# Reading an Antibody Interface on a Carbohydrate-Binding Protein

## The ground the antibody covers

The surface at issue was mostly loop: a long, exposed stretch rich in glycine, asparagine and tryptophan, bordered by a few strand residues and a short helix. It belonged to a carbohydrate-binding protein from a Bacillota bacterium, and an antibody Fv, VH plus VL, sat over it. Everything that follows, structures and outcomes alike, was computed in silico from a model's view of the interface; nothing was measured.

Target: MDSVTPPKESIFKGDGVLVTPTPITAGEEVQVWYAGSLAKSGARQVFLHYGVGPGAWQQVRDIPMTQSSPSVWTCTIRAASGGRLEMCFHDGAGNWDNNFGKNWSYTIHTGLRQ

Starting design, VH and VL: VH: QVQLQESGPGLVKPSETLSLTCTVSGGSISNIVSLWGWIRQPPGKGLEWIGSIDDSGYALYNPSLKSRVTISVDTSKNQFSLKMNSMTAADTAVYYCARDETNIGQRLSSRQGAKFEYWGQGTLVTVSS VL: QSALTQPPSVSGAPGQRVAISCTGSSANIGGGYAVHWYQQLPRTAPKLLIYGNNNRPSGVPDRFSGSQSGTSASLVITGLQPEDEADYFCQSFDSSLYANVFGTGTKVTVL

Structure prediction before any mutation:
Amino acid sequence: MDSVTPPKESIFKGDGVLVTPTPITAGEEVQVWYAGSLAKSGARQVFLHYGVGPGAWQQVRDIPMTQSSPSVWTCTIRAASGGRLEMCFHDGAGNWDNNFGKNWSYTIHTGLRQ
Amino acid sequence: QVQLQESGPGLVKPSETLSLTCTVSGGSISNIVSLWGWIRQPPGKGLEWIGSIDDSGYALYNPSLKSRVTISVDTSKNQFSLKMNSMTAADTAVYYCARDETNIGQRLSSRQGAKFEYWGQGTLVTVSS
Amino acid sequence: QSALTQPPSVSGAPGQRVAISCTGSSANIGGGYAVHWYQQLPRTAPKLLIYGNNNRPSGVPDRFSGSQSGTSASLVITGLQPEDEADYFCQSFDSSLYANVFGTGTKVTVL
């Protein structure tokens, strides 16, 4: 998905995060959209902090997001080979949005090769 | 134990560039969520944050200094560095390097800003002819 | 014009209680940005004393406590000891500047 068009308003009325497509297939590119508390506070940069769960996160990465509108940030990542995609966000200044400690977590579906 | 040590010249001529290096021991600079900062303190005065950098080279600077400051990181040497151009007498200060303590935000939702738990001993830089 | 203002000095006798205020604004403390406190003994580097408004790092005595309300924060030292004589700095993040800011500093004198 190469679209920079922001998602519909109803999606952002949740917890401010959208991942597309869902369900996530291992090795698939996914688009992450963020309009949570850092964006609402006027953060001048936002990073996606993500890894592989459950439990202690593995293969942790930290990547800058692109601002697609004044209140919306986005980036593209490639899903790992399995487990769970675990995510939270920060502004590079020690301010974090981790969904009140819950983070954001999505099953990575391991599609068997045909 | 993590230890930080500043190194560089103690005397800089006006208009020249300050170059300082912070060497980290007892721990790794390659911590993905750690921030590595520079703070200065003019003699008898308060603390001023200069900027911070992560292990991937993404830096944030104090806007009052941004136009003349560059912070860099060399993870292979376990070091990070400060360059500050166009030094004047007003830049005379003790310069500290510090690590922002990495409580990974995965568990705490908070607006913490930087939390500097580990500090170098500081190095006095005097700007004089 | 400092973003965080502290009294220049406070004093107390051994065993007494002293309080140090840190006054900010809606751009920093009032915006929910945590307050950290540092102790600086003479001719030494600052040491983290309180973080996240009210948490003590390991090794900091429980006579040190922090609190936050509105746009201000406070550091309280109970049972004041001679070794507590130092400079104390608050720190927060300011979203208007998008910068870490330190308070103006307070010298604690033990009488």
């Amino acid at each position: 998905m190469d679209s920079v068009t922001p998602p519909k308003e109803s999606i952002f009325k949740g917890d401010g995060v959208l991942v597309t497509p869902t369900p996530i297939t291992a090795g698939e590119e996914v688009q992450v959209w963020y309009a949570g508390s850092l964006a609402k506070s006027g953060a001048r940069q936002v990073f996606l902090h993500y890894g592989v769960g459950p439990g202690a996160w593995q293969q942790v990465r930290d990547i800058p997001m692109t601002q697609s509108s004044p209140s919306v940030w986005t980036c593209t990542i490639r899903a790992a080979s399995g487990g769970r995609l675990e995510m939270c966000f920060h502004d590079g200044a020690g301010n974090w949005d981790n969904n009140f400690g819950k983070n954001w977590s999505y099953t990575i579906h391991t599609g068997l090769r045909q | 134990q993590v230890q930080l040590q500043e190194s560089g010249p103690g005397l800089v001529k006006p208009s020249e560039t300050l170059s300082l290096t912070c060497t980290v021991s007892g721990g790794s600079i390659s911590n993905i969520v750690s921030l590595w900062g520079w703070i200065r303190q003019p003699p008898g005065k308060g603390l001023e944050w200069i900027g911070s950098i992560d292990d991937s080279g993404y830096a944030l600077y104090n806007p009052s200094l941004k136009s003349r400051v560059t912070i860099s990181v060399d993870t292979s040497k376990n070091q990070f560095s400060l360059k500050m151009n166009s030094m004047t007498a007003a830049d005379t200060a003790v310069y500290y390097c510090a690590r922002d303590e990495t409580n990974i935000g995965q568990r705490l939702s908070s607006r913490q800003g930087a939390k500097f738990e580990y500090w170098g001993q500081g190095t006095l830089v005097t700007v004089s002819s | 014009q400092s973003a965080l203002t502290q009294p220049p000095s406070v004093s107390g006798a051994p065993g007494q209680r002293v309080a140090i205020s840190c006054t900010g604004s809606s751009a920093n403390i009032g915006g929910g940005y945590a307050v950290h406190w540092y102790q600086q003994l003479p001719r030494t580097a600052p040491k983290l004393l309180i973080y996240g408004n009210n948490n003590r790092p390991s090794g900091v005595p429980d006579r040190f406590s922090g609190s936050q309300s509105g746009t201000s924060a406070s550091l309280v030292i109970t049972g004041l000891q001679p070794e507590d004589e130092a400079d104390y700095f608050c720190q927060s993040f300011d979203s208007s500047l998008y910068a870490n800011v330190f308070g103006t500093g307070t010298k604690v004198t033990v009488l």

Residues are numbered sequentially along each chain, not by an antibody scheme. The long third loop of VH, CDR-H3, ran along target residues Gly94 to Asn98, largely through backbone hydrogen bonds. CDR-H1 and CDR-H2 leaned over the strands around target Phe47 and Asp62, and VL covered the side near target Arg44 and Ala93. In each trial, one or two mutations were made to the best design so far, the template.

## The third VH loop and its neighbour

Trial 1 was VH Ser110 to Pro. Ser110 sat in CDR-H3, where its backbone paired with the backbone of target Trp96. The mutation is predicted to be severely damaging, and the template stayed as it was. The model could not settle on a pose, so there were no new contacts to read. Proline lacks the backbone N–H of other residues, which may have cost the loop this pairing.

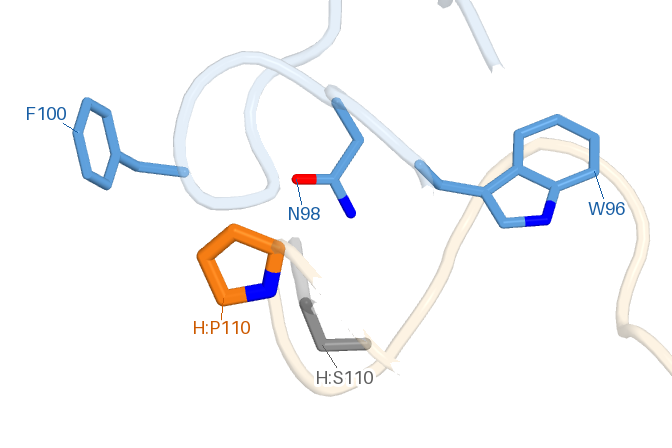
VH Ser110 to Pro, with the old side chain in gray, the new one in orange and target residues Trp96, Asn98 and Phe100 in blue. In every panel, a dashed line is a polar contact in that particular model; a bond that most other predictions lack is treated as absent in the text.

Trial 2 was VH Gln106 to Glu. Gln106 lay against target Trp57, and its backbone hydrogen-bonded to target Asn103. The swap is predicted to be tolerated, with binding about unchanged, and the template was kept. Glu106 held no lasting contact with the target, so the contacts lost here seem to have mattered little.

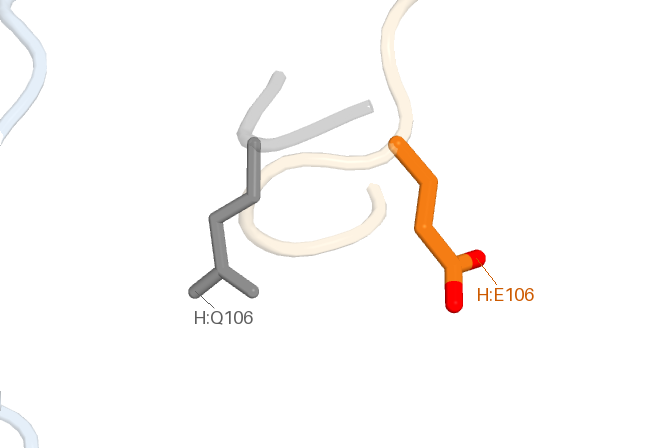
VH Gln106 to Glu, with the old binder laid onto the new pose; no target residue is close enough to be drawn.

Trial 3 paired VH Tyr58 to Arg with VH Gly113 to Gln. Tyr58, in CDR-H2, rested on target Phe47 and Pro64; Gly113, in CDR-H3, made backbone hydrogen bonds to target Gly94 and Asn95. Together the mutations are predicted to weaken binding greatly, and the template did not change. Again no reliable pose emerged. Losing an aromatic ring beside Phe47 and adding bulk at a glycine could each have hurt, but the pair cannot be separated.

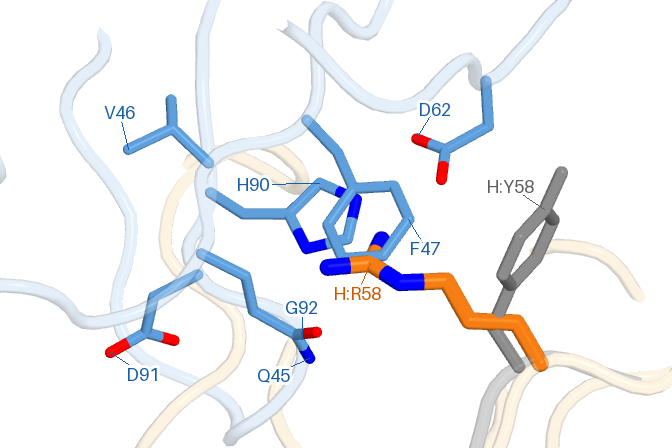
VH Tyr58 to Arg, laid onto the earlier design's pose, near target residues Gln45, Val46, Phe47, Asp62, His90, Asp91 and Gly92.

Trial 4 was VH Ser109 to Asn, at a CDR-H3 position with no lasting target contact. The modelled interaction came out essentially level, so the template stood. Yet Asn109 gained a good deal on paper: its backbone and its side chain both hydrogen-bonded to target Asn98, and it lay against target Phe100. The contacts do not explain why so much new bonding brought no predicted benefit.

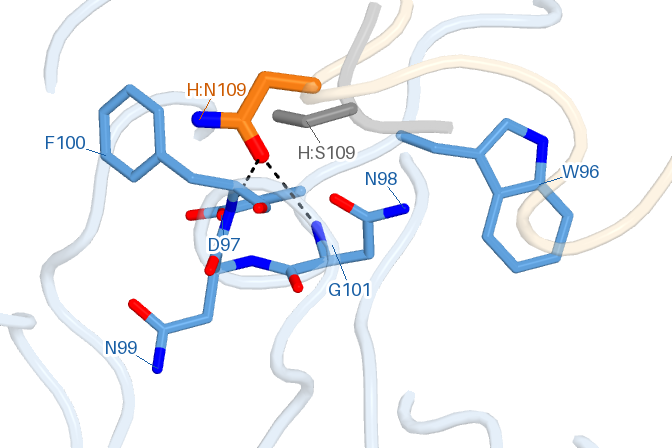
VH Ser109 to Asn, near target residues Trp96, Asp97, Asn98, Asn99, Phe100 and Gly101.

Trial 5 was VH Thr102 to Pro, near the start of CDR-H3, where Thr102 made no steady contact with the target. This variant is predicted to bind more tightly, and it became the new template. Pro102 touched nothing steadily either; the one gain lay elsewhere, a backbone pairing between VH Ala114 and target Ala93. Direct contacts at position 102 do not account for the improvement.

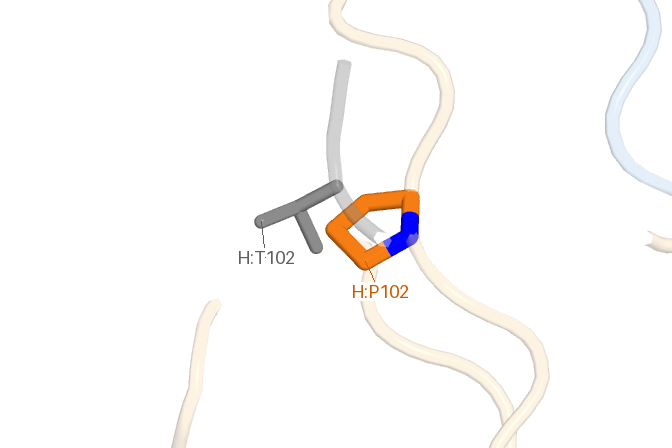
VH Thr102 to Pro; no target residue is close enough to be drawn.

Trial 6 was VH Arg111 to Ser. Arg111 reached from CDR-H3 to hydrogen-bond with target Ser41, on the helix. Shortening it is predicted to be badly damaging, and the template was retained. No trustworthy pose was found for the variant. Serine is polar too, but probably too short to make the same reach.

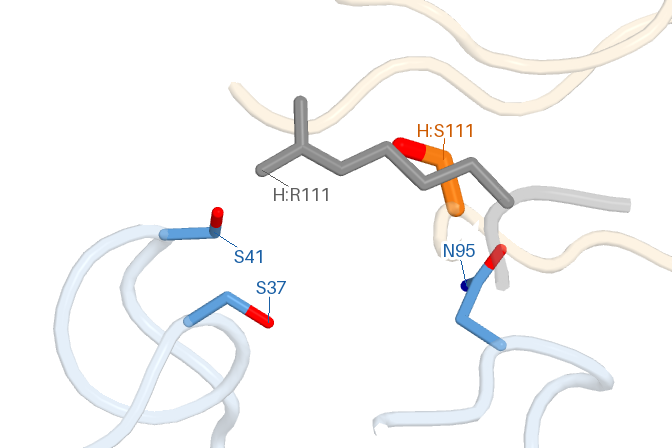
VH Arg111 to Ser, laid onto the earlier design's pose, near target residues Ser37, Ser41 and Asn95.

Trial 7 was VH Arg107 to Glu, a full reversal of charge. Arg107 only grazed target Asn98 and Gly101. The change is predicted to be tolerated, with no real shift in binding, and the template carried on. Glu107 made just a light contact with Asn98. Neither of those target neighbours is charged, which may be why the reversal had so little effect.

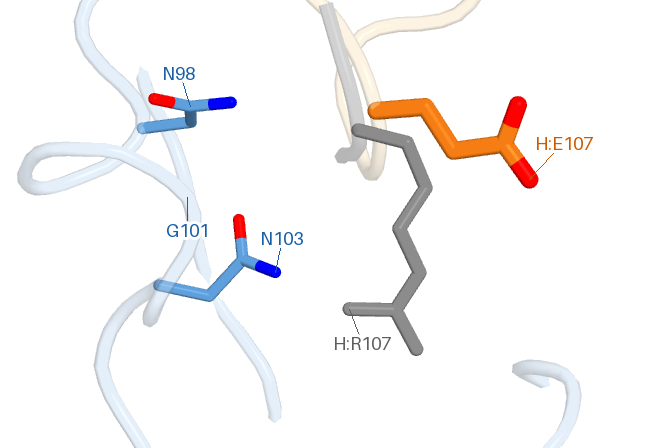
VH Arg107 to Glu, near target residues Asn98, Gly101 and Asn103.

## The second VH loop, over the strands

Trial 8 combined VH Asp54 to Leu with VH Gln106 to Glu, the latter now on a newer template. Asp54, in CDR-H2, lightly touched target Phe47, and in the starting design it had sat near the like charge of target Asp62. Gln106 lay against target Trp57. The pair is predicted to strengthen binding by a large margin, and it became the template. Leu54 now covered target Phe47 and Gly92, and neighbouring VH Tyr58 shifted onto target Gln45 and Gly92, while Glu106 made no steady contact. A greasy side chain in place of a negative charge suits this spot, so Leu54 is the likelier contributor. Glu106 had been neutral alone, but on an older template, so the credit stays provisional.

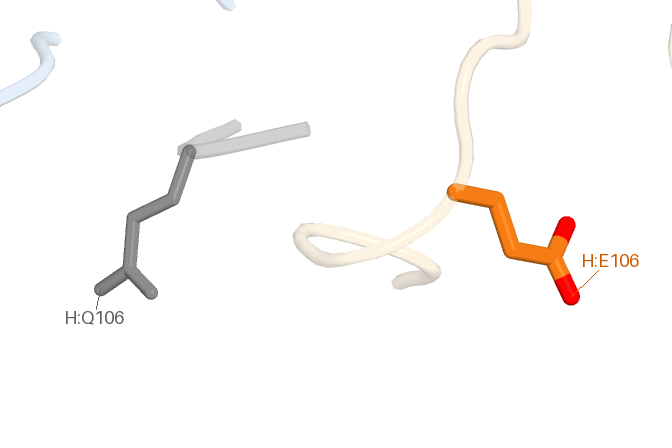
VH Gln106 to Glu, with the old binder laid onto the new pose; no target residue is close enough to be drawn.

## The helix edge and the VL side

Trial 9 paired VH Arg111 to Tyr with VL Tyr98 to His. Arg111 hydrogen-bonded to target Ser41; VL Tyr98 lay against target Ala43, Arg44 and Asp91, with a hydrogen bond to Asp91. Together they are expected neither to help nor to hurt, and the template was unchanged. Tyr111 hydrogen-bonded to target Ser37 and Leu38 and spread over Asn95 and Trp96 as well, while His98 kept only Arg44. Tyrosine, large and polar-tipped, may have stood in for arginine, though the VL change could be masking a gain or a loss.

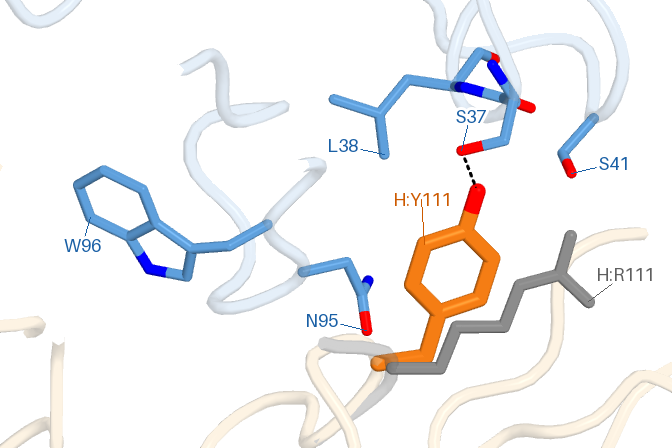
VH Arg111 to Tyr, near target residues Ser37, Leu38, Ser41, Asn95 and Trp96.

## The first VH loop, beside Asp62

Trial 10 was VH Ile32 to Ser. Ile32, in CDR-H1, pressed against target Asp62. The variant is predicted to bind more tightly, and it became the template. Ser32 itself held no steady contact, but CDR-H3 gained some: VH Pro102 met target Trp96, and the backbones of VH Ile104 and Glu106 hydrogen-bonded to target Asn98. VL Tyr33 let go of target Asn95. A small polar residue is probably a better neighbour for a charged aspartate than a greasy isoleucine.

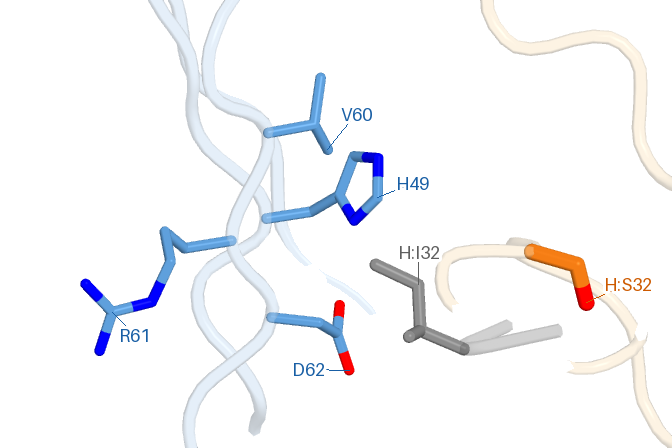
VH Ile32 to Ser, near target residues His49, Val60, Arg61 and Asp62.

## Across the strands and the central loop

Trial 11 was VH Glu106 to Ala. Glu106 hydrogen-bonded to target Asn98 through its backbone. Removing the charged side chain is predicted to be tolerated, and the template held. Ala106 only brushed target Asn98 and Gly101. Elsewhere contacts were traded: VL Tyr33 returned to target Asn95, while VH Pro102 left target Trp96. The glutamate side chain apparently contributed little of its own.

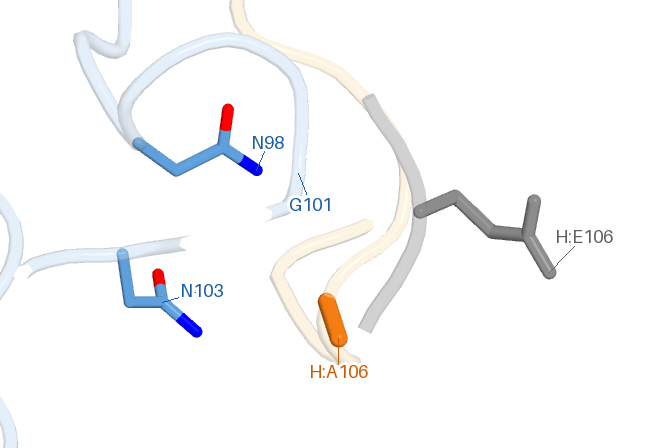
VH Glu106 to Ala, near target residues Asn98, Gly101 and Asn103.

Trial 12 joined VH Leu54 to Ile with VH Ala114 to Pro. Leu54 covered target Phe47, His90 and Gly92; Ala114, at the end of CDR-H3, skimmed target Ala93 and Gly94. The modelled interaction got stronger, and the double mutant became the template. Ile54 kept Phe47 and Gly92, Pro114 touched target Ala93 and Gly94 as lightly as before, and VH Ser32 now met target Asp62. The contacts barely explain the gain, and neither mutation can claim it alone.

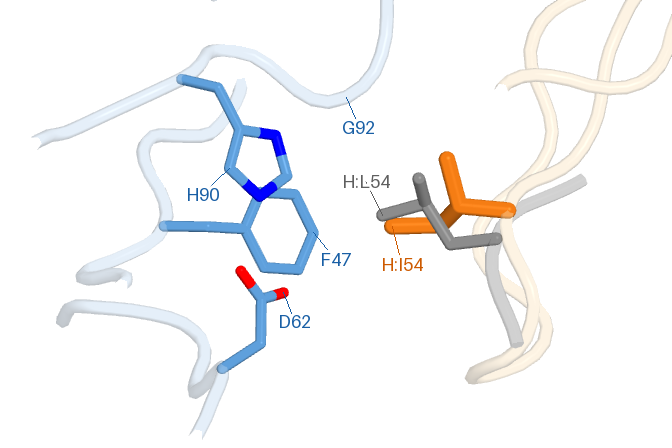
VH Leu54 to Ile, near target residues Phe47, Asp62, His90 and Gly92.

Trial 13 paired VH Pro102 to Tyr with VH Ile104 to Met. Both old residues lay against target Trp96, and the backbone of Ile104 also hydrogen-bonded to target Asn98. Binding is predicted to stay about level, so the template remained. Tyr102 kept Trp96 and added a hydrogen bond to Asn98, while Met104 moved to target Trp57. Backbone bonds from VH Leu108 and Gly113 were lost, so gains and losses may have cancelled.

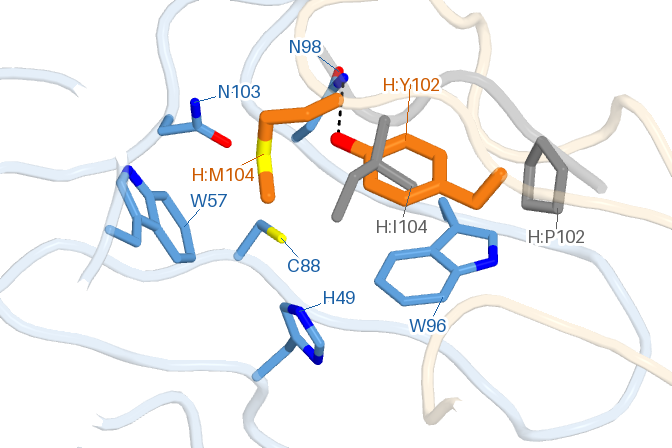
VH Pro102 to Tyr and Ile104 to Met, near target residues His49, Trp57, Cys88, Trp96, Asn98 and Asn103.

Trial 14 was VH Leu35 to Ser. Leu35, in CDR-H1, sat against target Ala93. The mutation is predicted to weaken binding drastically, and the template was not replaced. Ser35 held nothing steadily, and VH Leu108 lost its contacts with target Trp96 and Asn98. A small polar side chain probably could not replace leucine's greasy bulk.

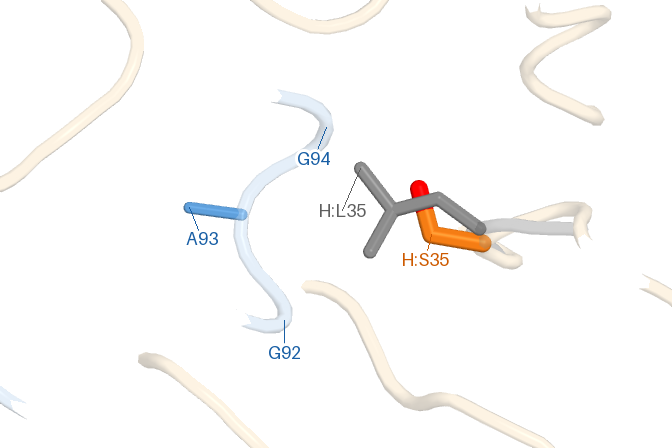
VH Leu35 to Ser, near target residues Gly92, Ala93 and Gly94.

Trial 15 was VH Ser110 to Tyr. By now Ser110 hydrogen-bonded to target Ser37, paired backbones with Trp96 and touched Asp97. Tyrosine is expected to hurt, and the template stayed put. Tyr110 still lay against target Ser37 and Asp97, but both hydrogen bonds were gone, as was one from VH Gln112 to target Asn95. The added bulk probably disturbed a close fit.

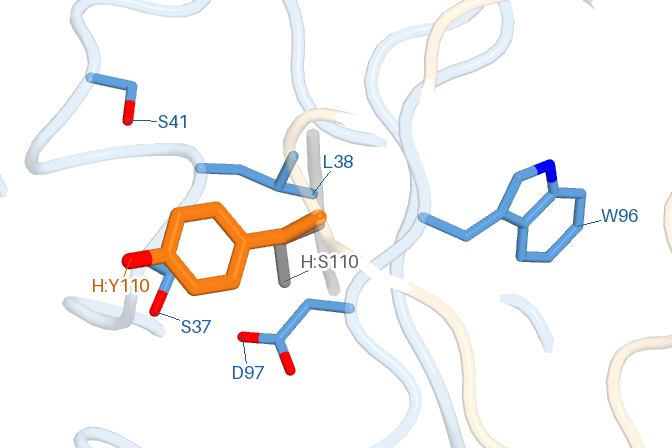
VH Ser110 to Tyr, near target residues Ser37, Leu38, Ser41, Trp96 and Asp97.

Trial 16 was VH Ile104 to Lys. Ile104 rested on target Trp96, with its backbone hydrogen-bonded to target Asn98. The variant is predicted to bind more weakly, and the template stood. Lys104 kept neither contact, and VH Pro102 also left Trp96. A charged side chain was likely a poor substitute for a greasy one beside that tryptophan.

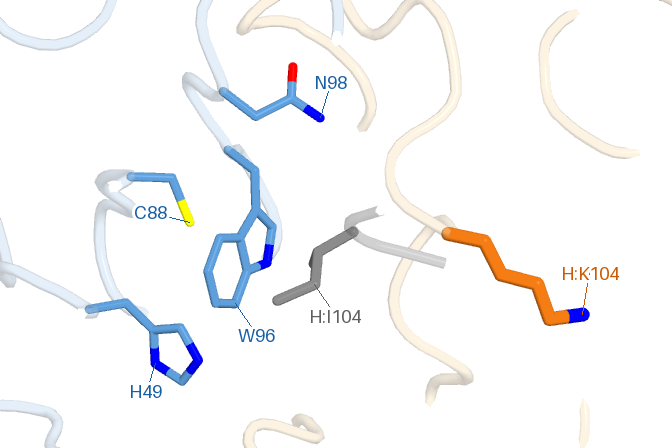
VH Ile104 to Lys, near target residues His49, Cys88, Trp96 and Asn98.

## What this target wants from a binder

The best design was therefore the template set in trial 12, with VH Ser32, Ile54, Pro102, Glu106 and Pro114. It is predicted to bind far more tightly than the starting design.

Final design, VH and VL: VH: QVQLQESGPGLVKPSETLSLTCTVSGGSISNSVSLWGWIRQPPGKGLEWIGSIIDSGYALYNPSLKSRVTISVDTSKNQFSLKMNSMTAADTAVYYCARDEPNIGERLSSRQGPKFEYWGQGTLVTVSS VL: QSALTQPPSVSGAPGQRVAISCTGSSANIGGGYAVHWYQQLPRTAPKLLIYGNNNRPSGVPDRFSGSQSGTSASLVITGLQPEDEADYFCQSFDSSLYANVFGTGTKVTVL

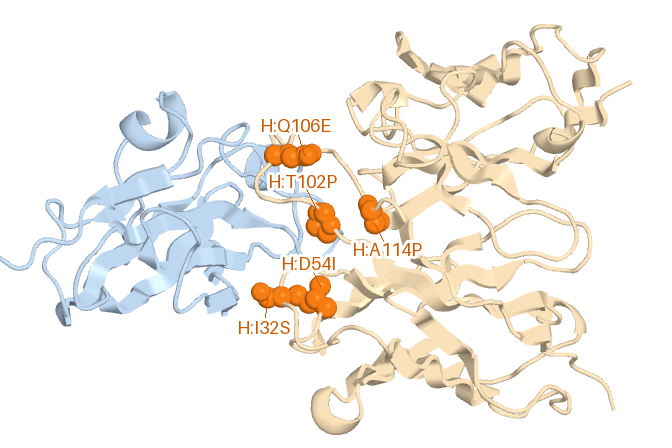
The whole final complex, with the target in pale blue, the binder in pale orange and the side chains that differ from the start as orange spheres.

The predictions favored a greasy cover over the strands. VH position 54 wanted leucine or isoleucine against target Phe47 and Gly92 rather than aspartate, though each change there came with a partner. VH Leu35 was needed against target Ala93, and serine failed there. Beside target Asp62, VH position 32 did better with small, polar serine than with isoleucine.

Along the central loop, VH Ser110 was best left alone: both proline and tyrosine lost its backbone pairing with Trp96 or any settled pose. VH position 104 favored a greasy side chain near Trp96 and disfavored lysine; methionine passed, but only alongside Tyr102. At VH position 111, a long side chain able to hydrogen-bond to the helix edge looked important: serine was too little, while tyrosine was tolerated in company with a VL change.

VH positions 106, 107 and 109 were forgiving, so they offer room for other needs but little predicted gain. Proline at VH 102 helped for reasons the contacts do not show. Arginine at VH 58 and glutamine at VH 113 are best avoided together; which one did the harm remains open.